How can an antibody grip a surface where charged side chains, small polar groups and nonpolar patches lie side by side? That is the problem posed by this site on an HTH arsR-type domain-containing protein from Verrucomicrobiota. It spans helices, strands and loops, and any polar group buried there needs a partner to make up for the water it loses.

Target sequence: MIDFDQIDKTIHEKARLSIMTLLASRGEWSFQEMKAELGMSDGNLITHLRTLTAAEFVKEDRDESGNRPRTTYKLTAAGKKAFKNYIDLLESIVKSIKPDA

Starting antibody Fv: VH: QVQLQQSGPRLVRPSQTLSLTCAISGDSITNKYYDWSWIRQSPSRGLEWLGRTFLVDEFLNDYAVSVKSRITVNPDTSRNQFTLQLNSVTPEDTALYYCARIQYVKSPGVPNFLFYWGQGTLVTVSS VL: QSALTQPASVSGSPGQSITISCTGTSSNIGGGYGVNWYQQHPDKAPKVLLYEDSTRRSGVSSRFSGSKSGNTASLTISGLQAEDQADYHCSSYDEEGRTVFGGGTKLTVL

Folding the sequences together gives this model.
Amino acid sequence: MIDFDQIDKTIHEKARLSIMTLLASRGEWSFQEMKAELGMSDGNLITHLRTLTAAEFVKEDRDESGNRPRTTYKLTAAGKKAFKNYIDLLESIVKSIKPDA
Amino acid sequence: QVQLQQSGPRLVRPSQTLSLTCAISGDSITNKYYDWSWIRQSPSRGLEWLGRTFLVDEFLNDYAVSVKSRITVNPDTSRNQFTLQLNSVTPEDTALYYCARIQYVKSPGVPNFLFYWGQGTLVTVSS
Amino acid sequence: QSALTQPASVSGSPGQSITISCTGTSSNIGGGYGVNWYQQHPDKAPKVLLYEDSTRRSGVSSRFSGSKSGNTASLTISGLQAEDQADYHCSSYDEEGRTVFGGGTKLTVL
């Protein structure tokens, strides 16, 4: 039996799921790269990144050594595990609806 | 202990620019967990969020639609302060102006005070 | 035009309980964004009472409580006292991370 209470509410949100998916697919991303790829505004993206960082699923790295400051984001080990668990739960839900697939 | 200290003129003529400064002590304007915001209050409009600045690579700004064409919020890291500029003011801009530190999401290791308000500056726009 | 809707006024007698509503949309309160409540006495700045829907700021009486369901948040004041007479504001955040305010509610203690 599927326990829907195991769905991670931090990940189970359209914008945050999108961010987690990008970070899982390609190592580090800059703020501007994610914004462009997801079609998000500055305010929307920073809001969700702060939520993911507070959950310890995402970490940032700021490099001020170049001619412009640069911040990149990546999944933490906890974030990778949480995302895998989320995807595994969704896979179980799909199997419960399509048992012959 | 975080404190926000406001300064700036209290009388501005119509069509001119309203300019206020908010000095920060007990925290840094570069703190990534907070927005540095301007809010105003008038009898006719109640509390109205005007805009914010926040740090990513560089400081970004975000403004209320109602003032978007006239507002600028400028961070100053060297003086640890931020300013409000509101252009082309009219008597409708007469209000009590507050600066504020606002946290959207509580994060580990960030101080647990969500809102610090400046003392307020009543700005009158009249000829 | 407040993004969040509050009643313009409410009243109650000492000792009673009153509730002030704050209704938004799926883009703010209904999207799960936290609700804050402020008390404002005449000629004073707003003071935070509650944040994150129901968490009381340190030093705020347990007579103040908050709840949220769907698009609506509620502030409840039990055991109403004369000093509770004030304006009460709510705020939340929208999908852009912007702060949105209610229009305010004048509480009169009869």

All structures and binding outcomes described here are computed, not measured in experiments. Residues are numbered sequentially along each chain, without an antibody numbering scheme. Each candidate is made from the running best, initially the starting design, and compared with it.

Heavy-chain Asp57, in CDR-H2, hydrogen-bonds to both the backbone and the side chain of target Thr71. What does D57V do?

Prediction: Computed binding goes down sharply, and the candidate is dropped. No reliable pose emerges, so its contacts cannot be described. Valine's side chain cannot accept hydrogen bonds, which probably removes an anchor on this target strand.

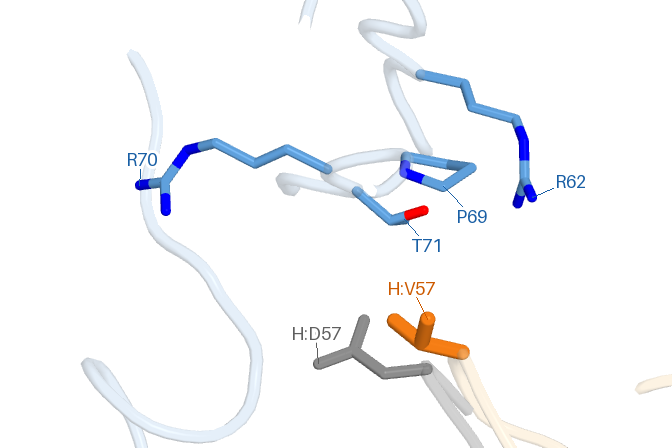
Heavy-chain D57V, with the old side chain in gray, the new one in orange, and target Arg62, Pro69, Arg70 and Thr71 in blue. Each close-up shows one of several predicted models, with close polar atoms joined by dashes; the text goes by what most predictions agree on, which may be fewer bonds.

Heavy-chain Arg52, also in CDR-H2, sits near the like charge of target Arg50. How does the charge reversal R52D fare?

Prediction: It ranks lower, so arginine stays. The aspartate finds no lasting partner. Heavy-chain Asp57 gains packing on target Thr71, but heavy-chain Tyr104 and Val105 lose their hold on target Thr47 and Thr51. Aspartate may be too short to exploit the opposite charge.

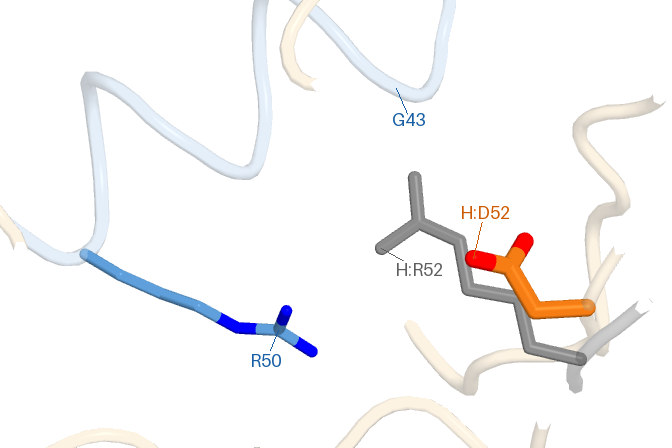
Heavy-chain R52D beside target Gly43 and Arg50.

Heavy-chain Asp57 bonds to target Thr71, and its neighbour Glu58 forms a salt bridge with target Arg68. What follows from D57L+E58Y?

Prediction: The candidate is expected to be a much weaker binder and is set aside. It cannot be placed on the target with confidence. Removing both carboxylates near an arginine-rich stretch is a plausible cause, though their separate costs are unknown.

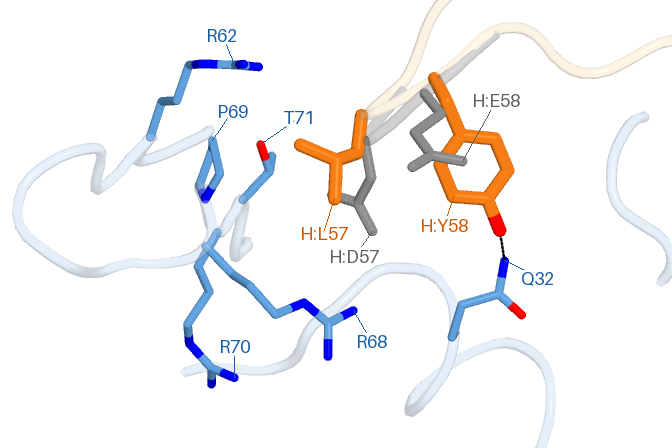
Heavy-chain D57L+E58Y with target Arg62, Arg68, Arg70 and Thr71.

Heavy-chain Leu55, in CDR-H2, has no stable target contact, while light-chain Gly97, in CDR-L3, grazes target Gly43 and Thr47. Where does heavy-chain L55K + light-chain G97L rank?

Prediction: It ranks higher and becomes the running best. The new leucine rests against target Thr47 and His48, whereas the lysine only brushes target Arg50. Heavy-chain Arg52 trades its closeness to that arginine for a hydrogen bond to target Thr47, and heavy-chain Asp57 gains a salt bridge with target Arg62. Leucine may fill space that glycine leaves empty, but this candidate alone cannot apportion the credit.

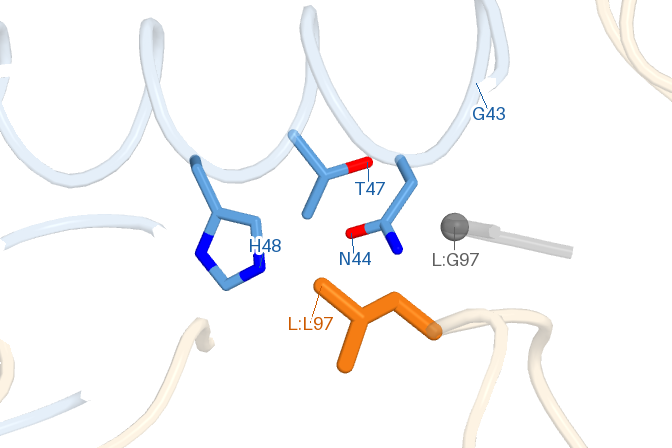
Light-chain G97L with target Gly43, Asn44, Thr47 and His48.

Heavy-chain Lys32, in CDR-H1, makes a backbone hydrogen bond with target Arg50 and lies against target Glu60. Heavy-chain Tyr104, in CDR-H3, covers target Thr47 and Arg50. What is the effect of K32W+Y104W?

Prediction: Predicted binding is greatly reduced, and neither replacement is kept. Heavy-chain Trp32 retains the backbone bond and spreads over target Ile46, Leu49, Arg50 and Tyr73, while heavy-chain Trp104 touches only target Thr47. Heavy-chain Arg52 loses its hydrogen bonds to target Gly43 and Thr47, suggesting that the added bulk disturbs the fit nearby.

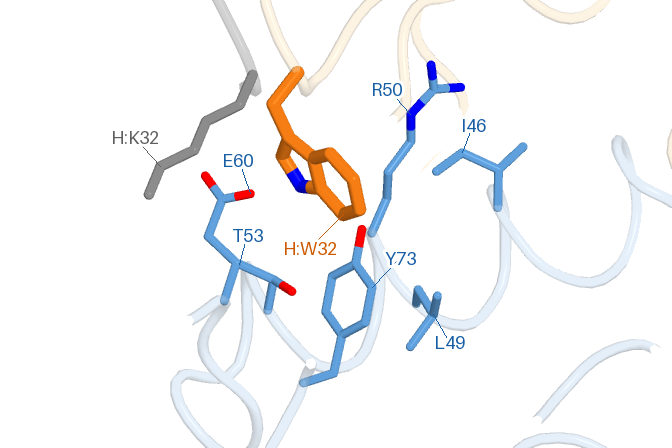
Heavy-chain K32W among target Ile46, Leu49, Arg50, Glu60 and Tyr73.

Heavy-chain Tyr33, in CDR-H1, leans on target Thr53. What happens with Y33K?

Prediction: Predicted binding is essentially unchanged, and the running best stands. The lysine just reaches target Arg50, with which heavy-chain Lys55 gains a backbone hydrogen bond. The ring's packing seems either minor or easily compensated.

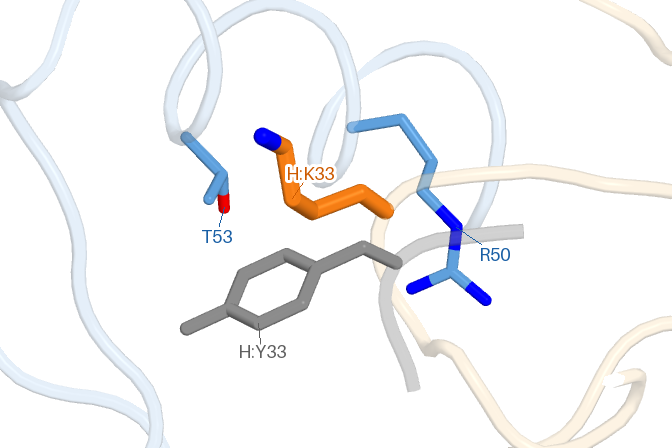
Heavy-chain Y33K near target Arg50 and Thr53.

Heavy-chain Val56 touches target Phe31 and makes a backbone hydrogen bond with target Thr71. Heavy-chain Asp57 engages the target through bonds to Thr71, a salt bridge with Arg62 and packing on Arg70 and Thr71. How does V56A+D57F compare?

Prediction: It ranks far lower and is discarded, with no dependable pose. Alanine offers less nonpolar surface and phenylalanine cannot reproduce the carboxylate's bonds, so either could loosen CDR-H2.

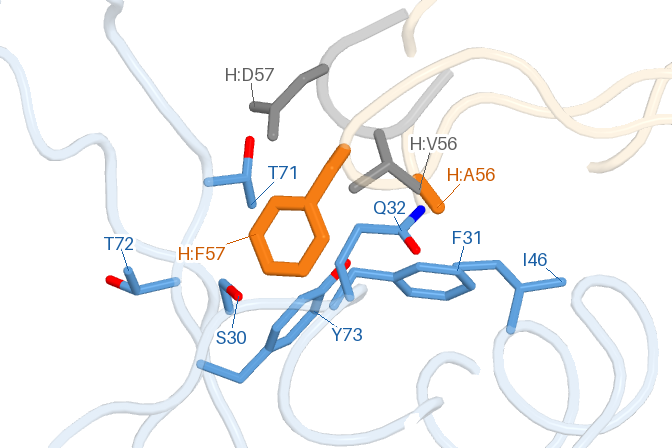
Heavy-chain V56A+D57F, laid onto the earlier design's pose, with target Phe31, Ile46, Thr71 and Tyr73.

Heavy-chain Lys32 contacts target Arg50 and Glu60. What comes of K32R, which preserves the positive charge?

Prediction: Computed binding goes down, so the replacement is not carried forward. Arginine keeps those contacts and adds a salt bridge with target Glu60, but it also approaches target Arg62, which loses its salt bridge with heavy-chain Asp57. Repulsion and the lost pairing may outweigh the new one.

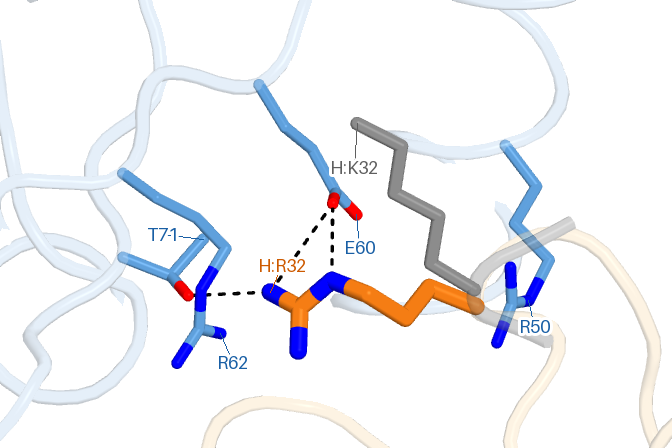
Heavy-chain K32R with target Arg50, Glu60, Arg62 and Thr71.

Heavy-chain Arg52 hydrogen-bonds to target Thr47 and the backbone of target Gly43, while heavy-chain Phe54 lies against target Asp42 and Ile46. What does R52W+F54N bring?

Prediction: A much weaker binder is expected, and the running best is retained. The pose is too uncertain to interpret. The pair probably sacrifices both arginine's polar reach and phenylalanine's cover of the target helix.

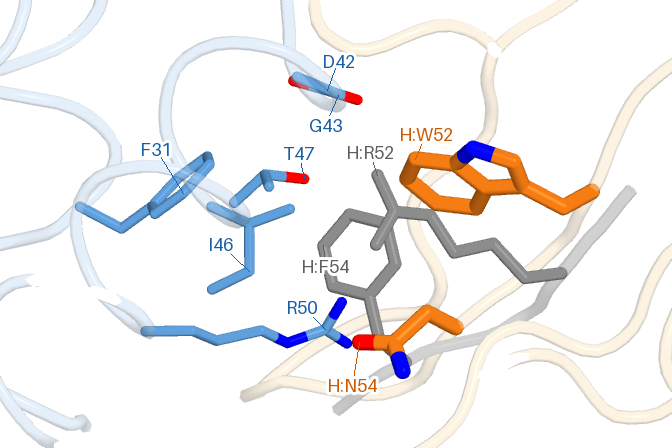
Heavy-chain R52W+F54N with target Asp42, Gly43, Ile46 and Thr47.

What if heavy-chain Arg52, bonded to target Gly43 and Thr47, is changed alone by R52Y?

Prediction: Computed binding goes down steeply, and arginine remains. Tyrosine keeps the bond to the backbone of target Gly43 but misses target Thr47, while light-chain Glu96 gains a hydrogen bond to target Asn44. A hydroxyl on a rigid ring apparently cannot span the helical turn as arginine's guanidinium group does.

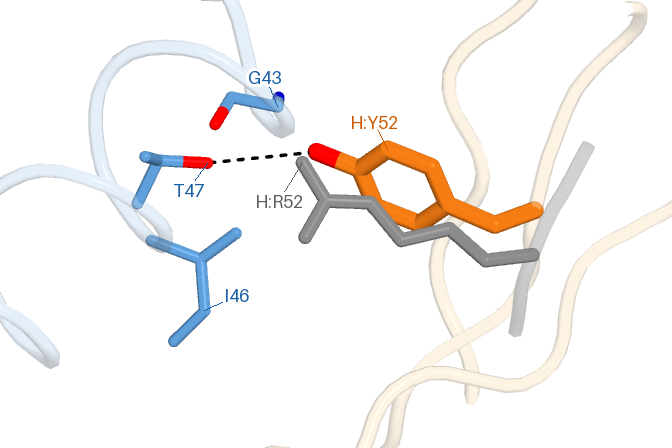
Heavy-chain R52Y beside target Gly43, Ile46 and Thr47.

In CDR-H3, heavy-chain Tyr104 rests on target Thr47 and Arg50, and heavy-chain Gly109 makes a backbone hydrogen bond with target Arg16. How does Y104V+G109Y fare?

Prediction: This candidate ranks far lower and is not kept. It yields no trustworthy arrangement of the complex. Valine may be too small to replace the ring, or the loop may need glycine's backbone freedom.

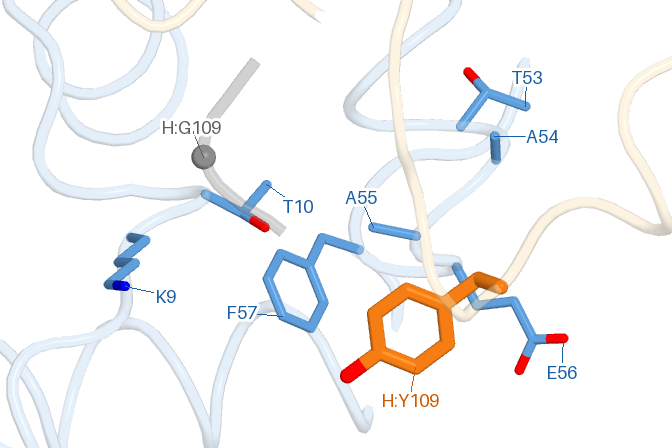
Heavy-chain G109Y, laid onto the earlier design's pose, near target Lys9, Thr10, Ala54 and Ala55.

Heavy-chain Lys55 makes only glancing contact with target Arg50. What does K55L, a return to the starting residue, do?

Prediction: Predicted binding is improved, giving a new running best. Leucine packs against target Arg62 and makes a backbone hydrogen bond with target Arg50. Heavy-chain Val56 and Asp57 gain backbone bonds with target Arg62, although the aspartate gives up its salt bridge and its bond to the side chain of target Thr71. A neutral residue probably sits more easily between arginines than lysine does. Light-chain G97L is now the only difference from the start, so it earns the credit for the earlier gain.

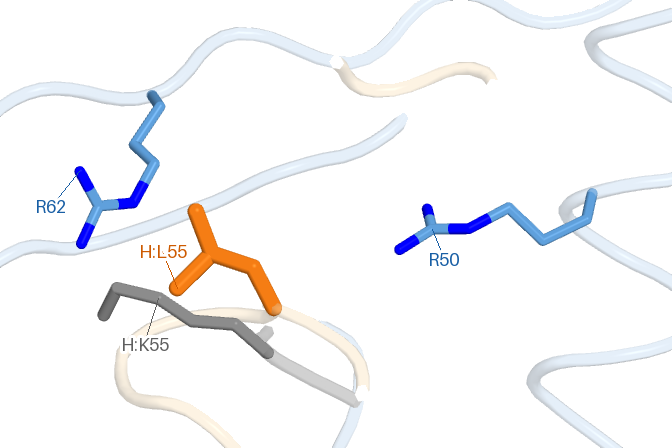
Heavy-chain K55L with target Arg50 and Arg62.

Heavy-chain Lys106, in CDR-H3, lies across target Ala54 and Ala55, and light-chain Glu95, in CDR-L3, skims target Asn44. What results from heavy-chain K106T + light-chain E95Q?

Prediction: Predicted binding is strongly reduced, and both replacements are dropped. The threonine hydrogen-bonds to target Arg16 and Thr51, and the glutamine makes a backbone bond with target Asn44. However, the alanine packing disappears, and target Arg50 loses contacts with heavy-chain Leu55 and Tyr104 while sitting near heavy-chain Arg52 again. The new polar bonds may not repay these costs.

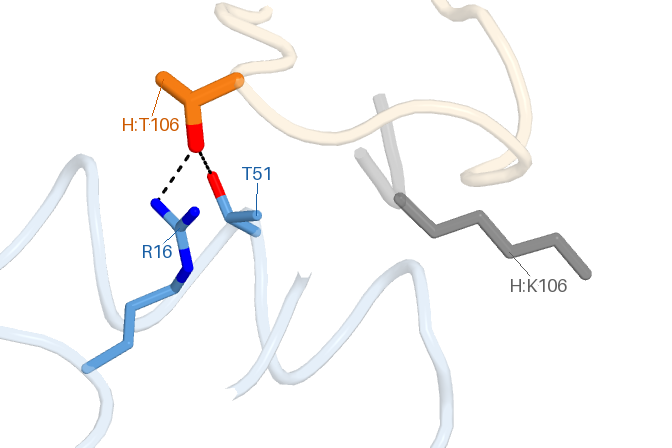
Heavy-chain K106T, with the old binder laid onto the new pose, beside target Arg16 and Thr51.

Heavy-chain Lys32 now simply rests against target Glu60, and heavy-chain Tyr33 against target Thr53. Where does K32T+Y33K stand?

Prediction: Computed binding goes up, and both replacements enter the running best. Heavy-chain Thr32 nestles against target Arg50 and Glu60, with a backbone hydrogen bond to the former and a hydrogen bond to the latter. Heavy-chain Lys33 has no persistent contact. Since Y33K alone makes little difference in an earlier background, the compact, polar threonine is the likelier contributor, though it is not tested alone.

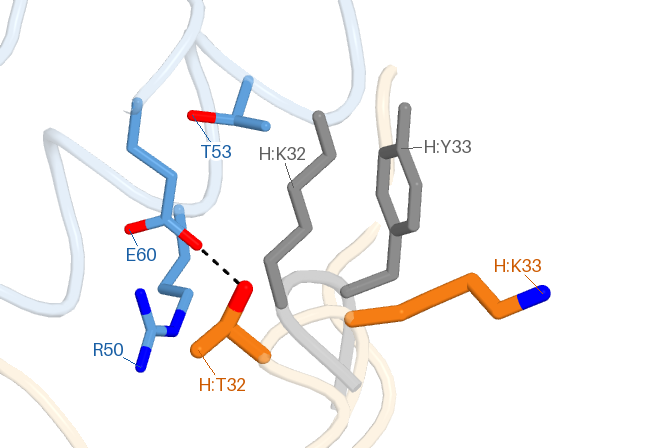
Heavy-chain K32T+Y33K with target Arg50, Thr53 and Glu60.

Light-chain Leu97 packs against target Asn44, Thr47 and His48. What is the effect of shortening it with L97V?

Prediction: The candidate ranks about level, and leucine is retained. Valine still meets target Asn44 and Thr47 but no longer reaches target His48, which suggests that covering the first pair provides most of the benefit.

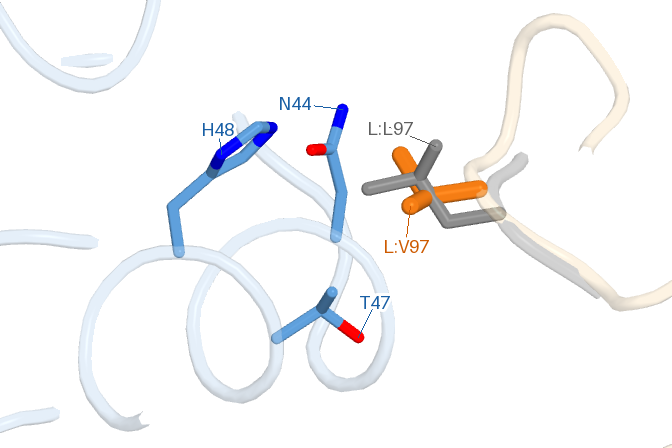
Light-chain L97V beside target Asn44, Thr47 and His48.

Heavy-chain Leu55 has a backbone bond with target Arg50 and leans on target Arg62, while heavy-chain Val105, in CDR-H3, hardly meets target Thr51 and Ala54. What does L55Y+V105K do?

Prediction: It is expected to be a far weaker binder, so the running best holds. Both new residues keep their predecessors' contacts. The backbone bonds from heavy-chain Val56 to target Thr71 and from heavy-chain Asp57 to target Arg62 vanish, although the aspartate gains contacts with target Thr71. CDR-H2 may shift, but the contacts do not explain so large a drop.

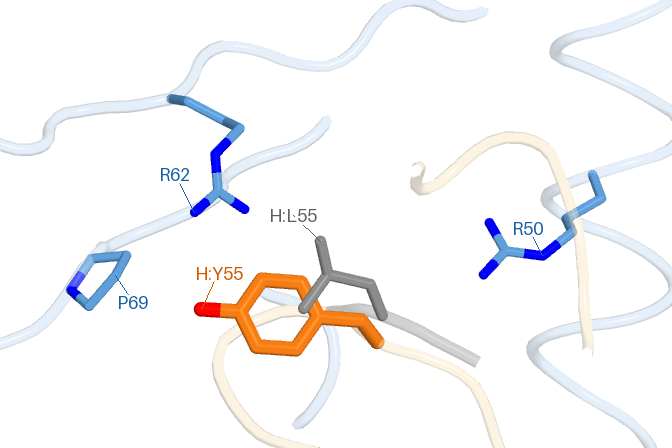
Heavy-chain L55Y with target Arg50, Arg62 and Pro69.

The best design overall carries heavy-chain K32T+Y33K and light-chain G97L. It ranks far higher than the start, and its interface is predicted with confidence.

Final sequence: VH: QVQLQQSGPRLVRPSQTLSLTCAISGDSITNTKYDWSWIRQSPSRGLEWLGRTFLVDEFLNDYAVSVKSRITVNPDTSRNQFTLQLNSVTPEDTALYYCARIQYVKSPGVPNFLFYWGQGTLVTVSS VL: QSALTQPASVSGSPGQSITISCTGTSSNIGGGYGVNWYQQHPDKAPKVLLYEDSTRRSGVSSRFSGSKSGNTASLTISGLQAEDQADYHCSSYDEELRTVFGGGTKLTVL

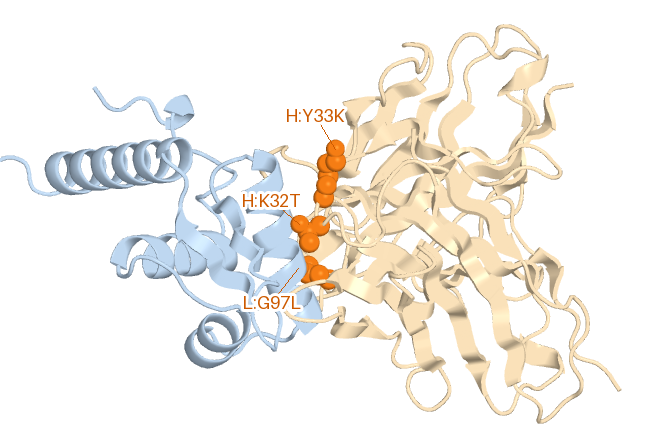
The whole final complex, with the target in pale blue, the binder in pale orange and the side chains that differ from the start as orange spheres.

Along the target's strands, the predictions favor a heavy chain with small, polar Thr32 facing target Glu60, neutral Leu55 against target Arg62, and Val56 and Asp57 hydrogen-bonding to target Arg62 and Thr71. On the helical face, they favor heavy-chain Arg52 bridging target Gly43 and Thr47, and an aliphatic residue, leucine or valine, at light-chain position 97. The modelled interface also uses heavy-chain Asp35 to pair with target Arg50, heavy-chain Phe54, Tyr104 and Lys106 for packing, and heavy-chain Gly109 for a backbone bond, though no candidate isolates their contributions. Heavy-chain position 33 accepts tyrosine or lysine.

Within the heavy chain, the predictions argue against nonpolar residues at 57, aspartate or aromatic rings at 52, lysine at 55, and arginine or possibly other bulky residues at 32. They favor side chains that fit without disturbing their neighbours, since an added salt bridge or hydrogen bond can come with larger losses elsewhere.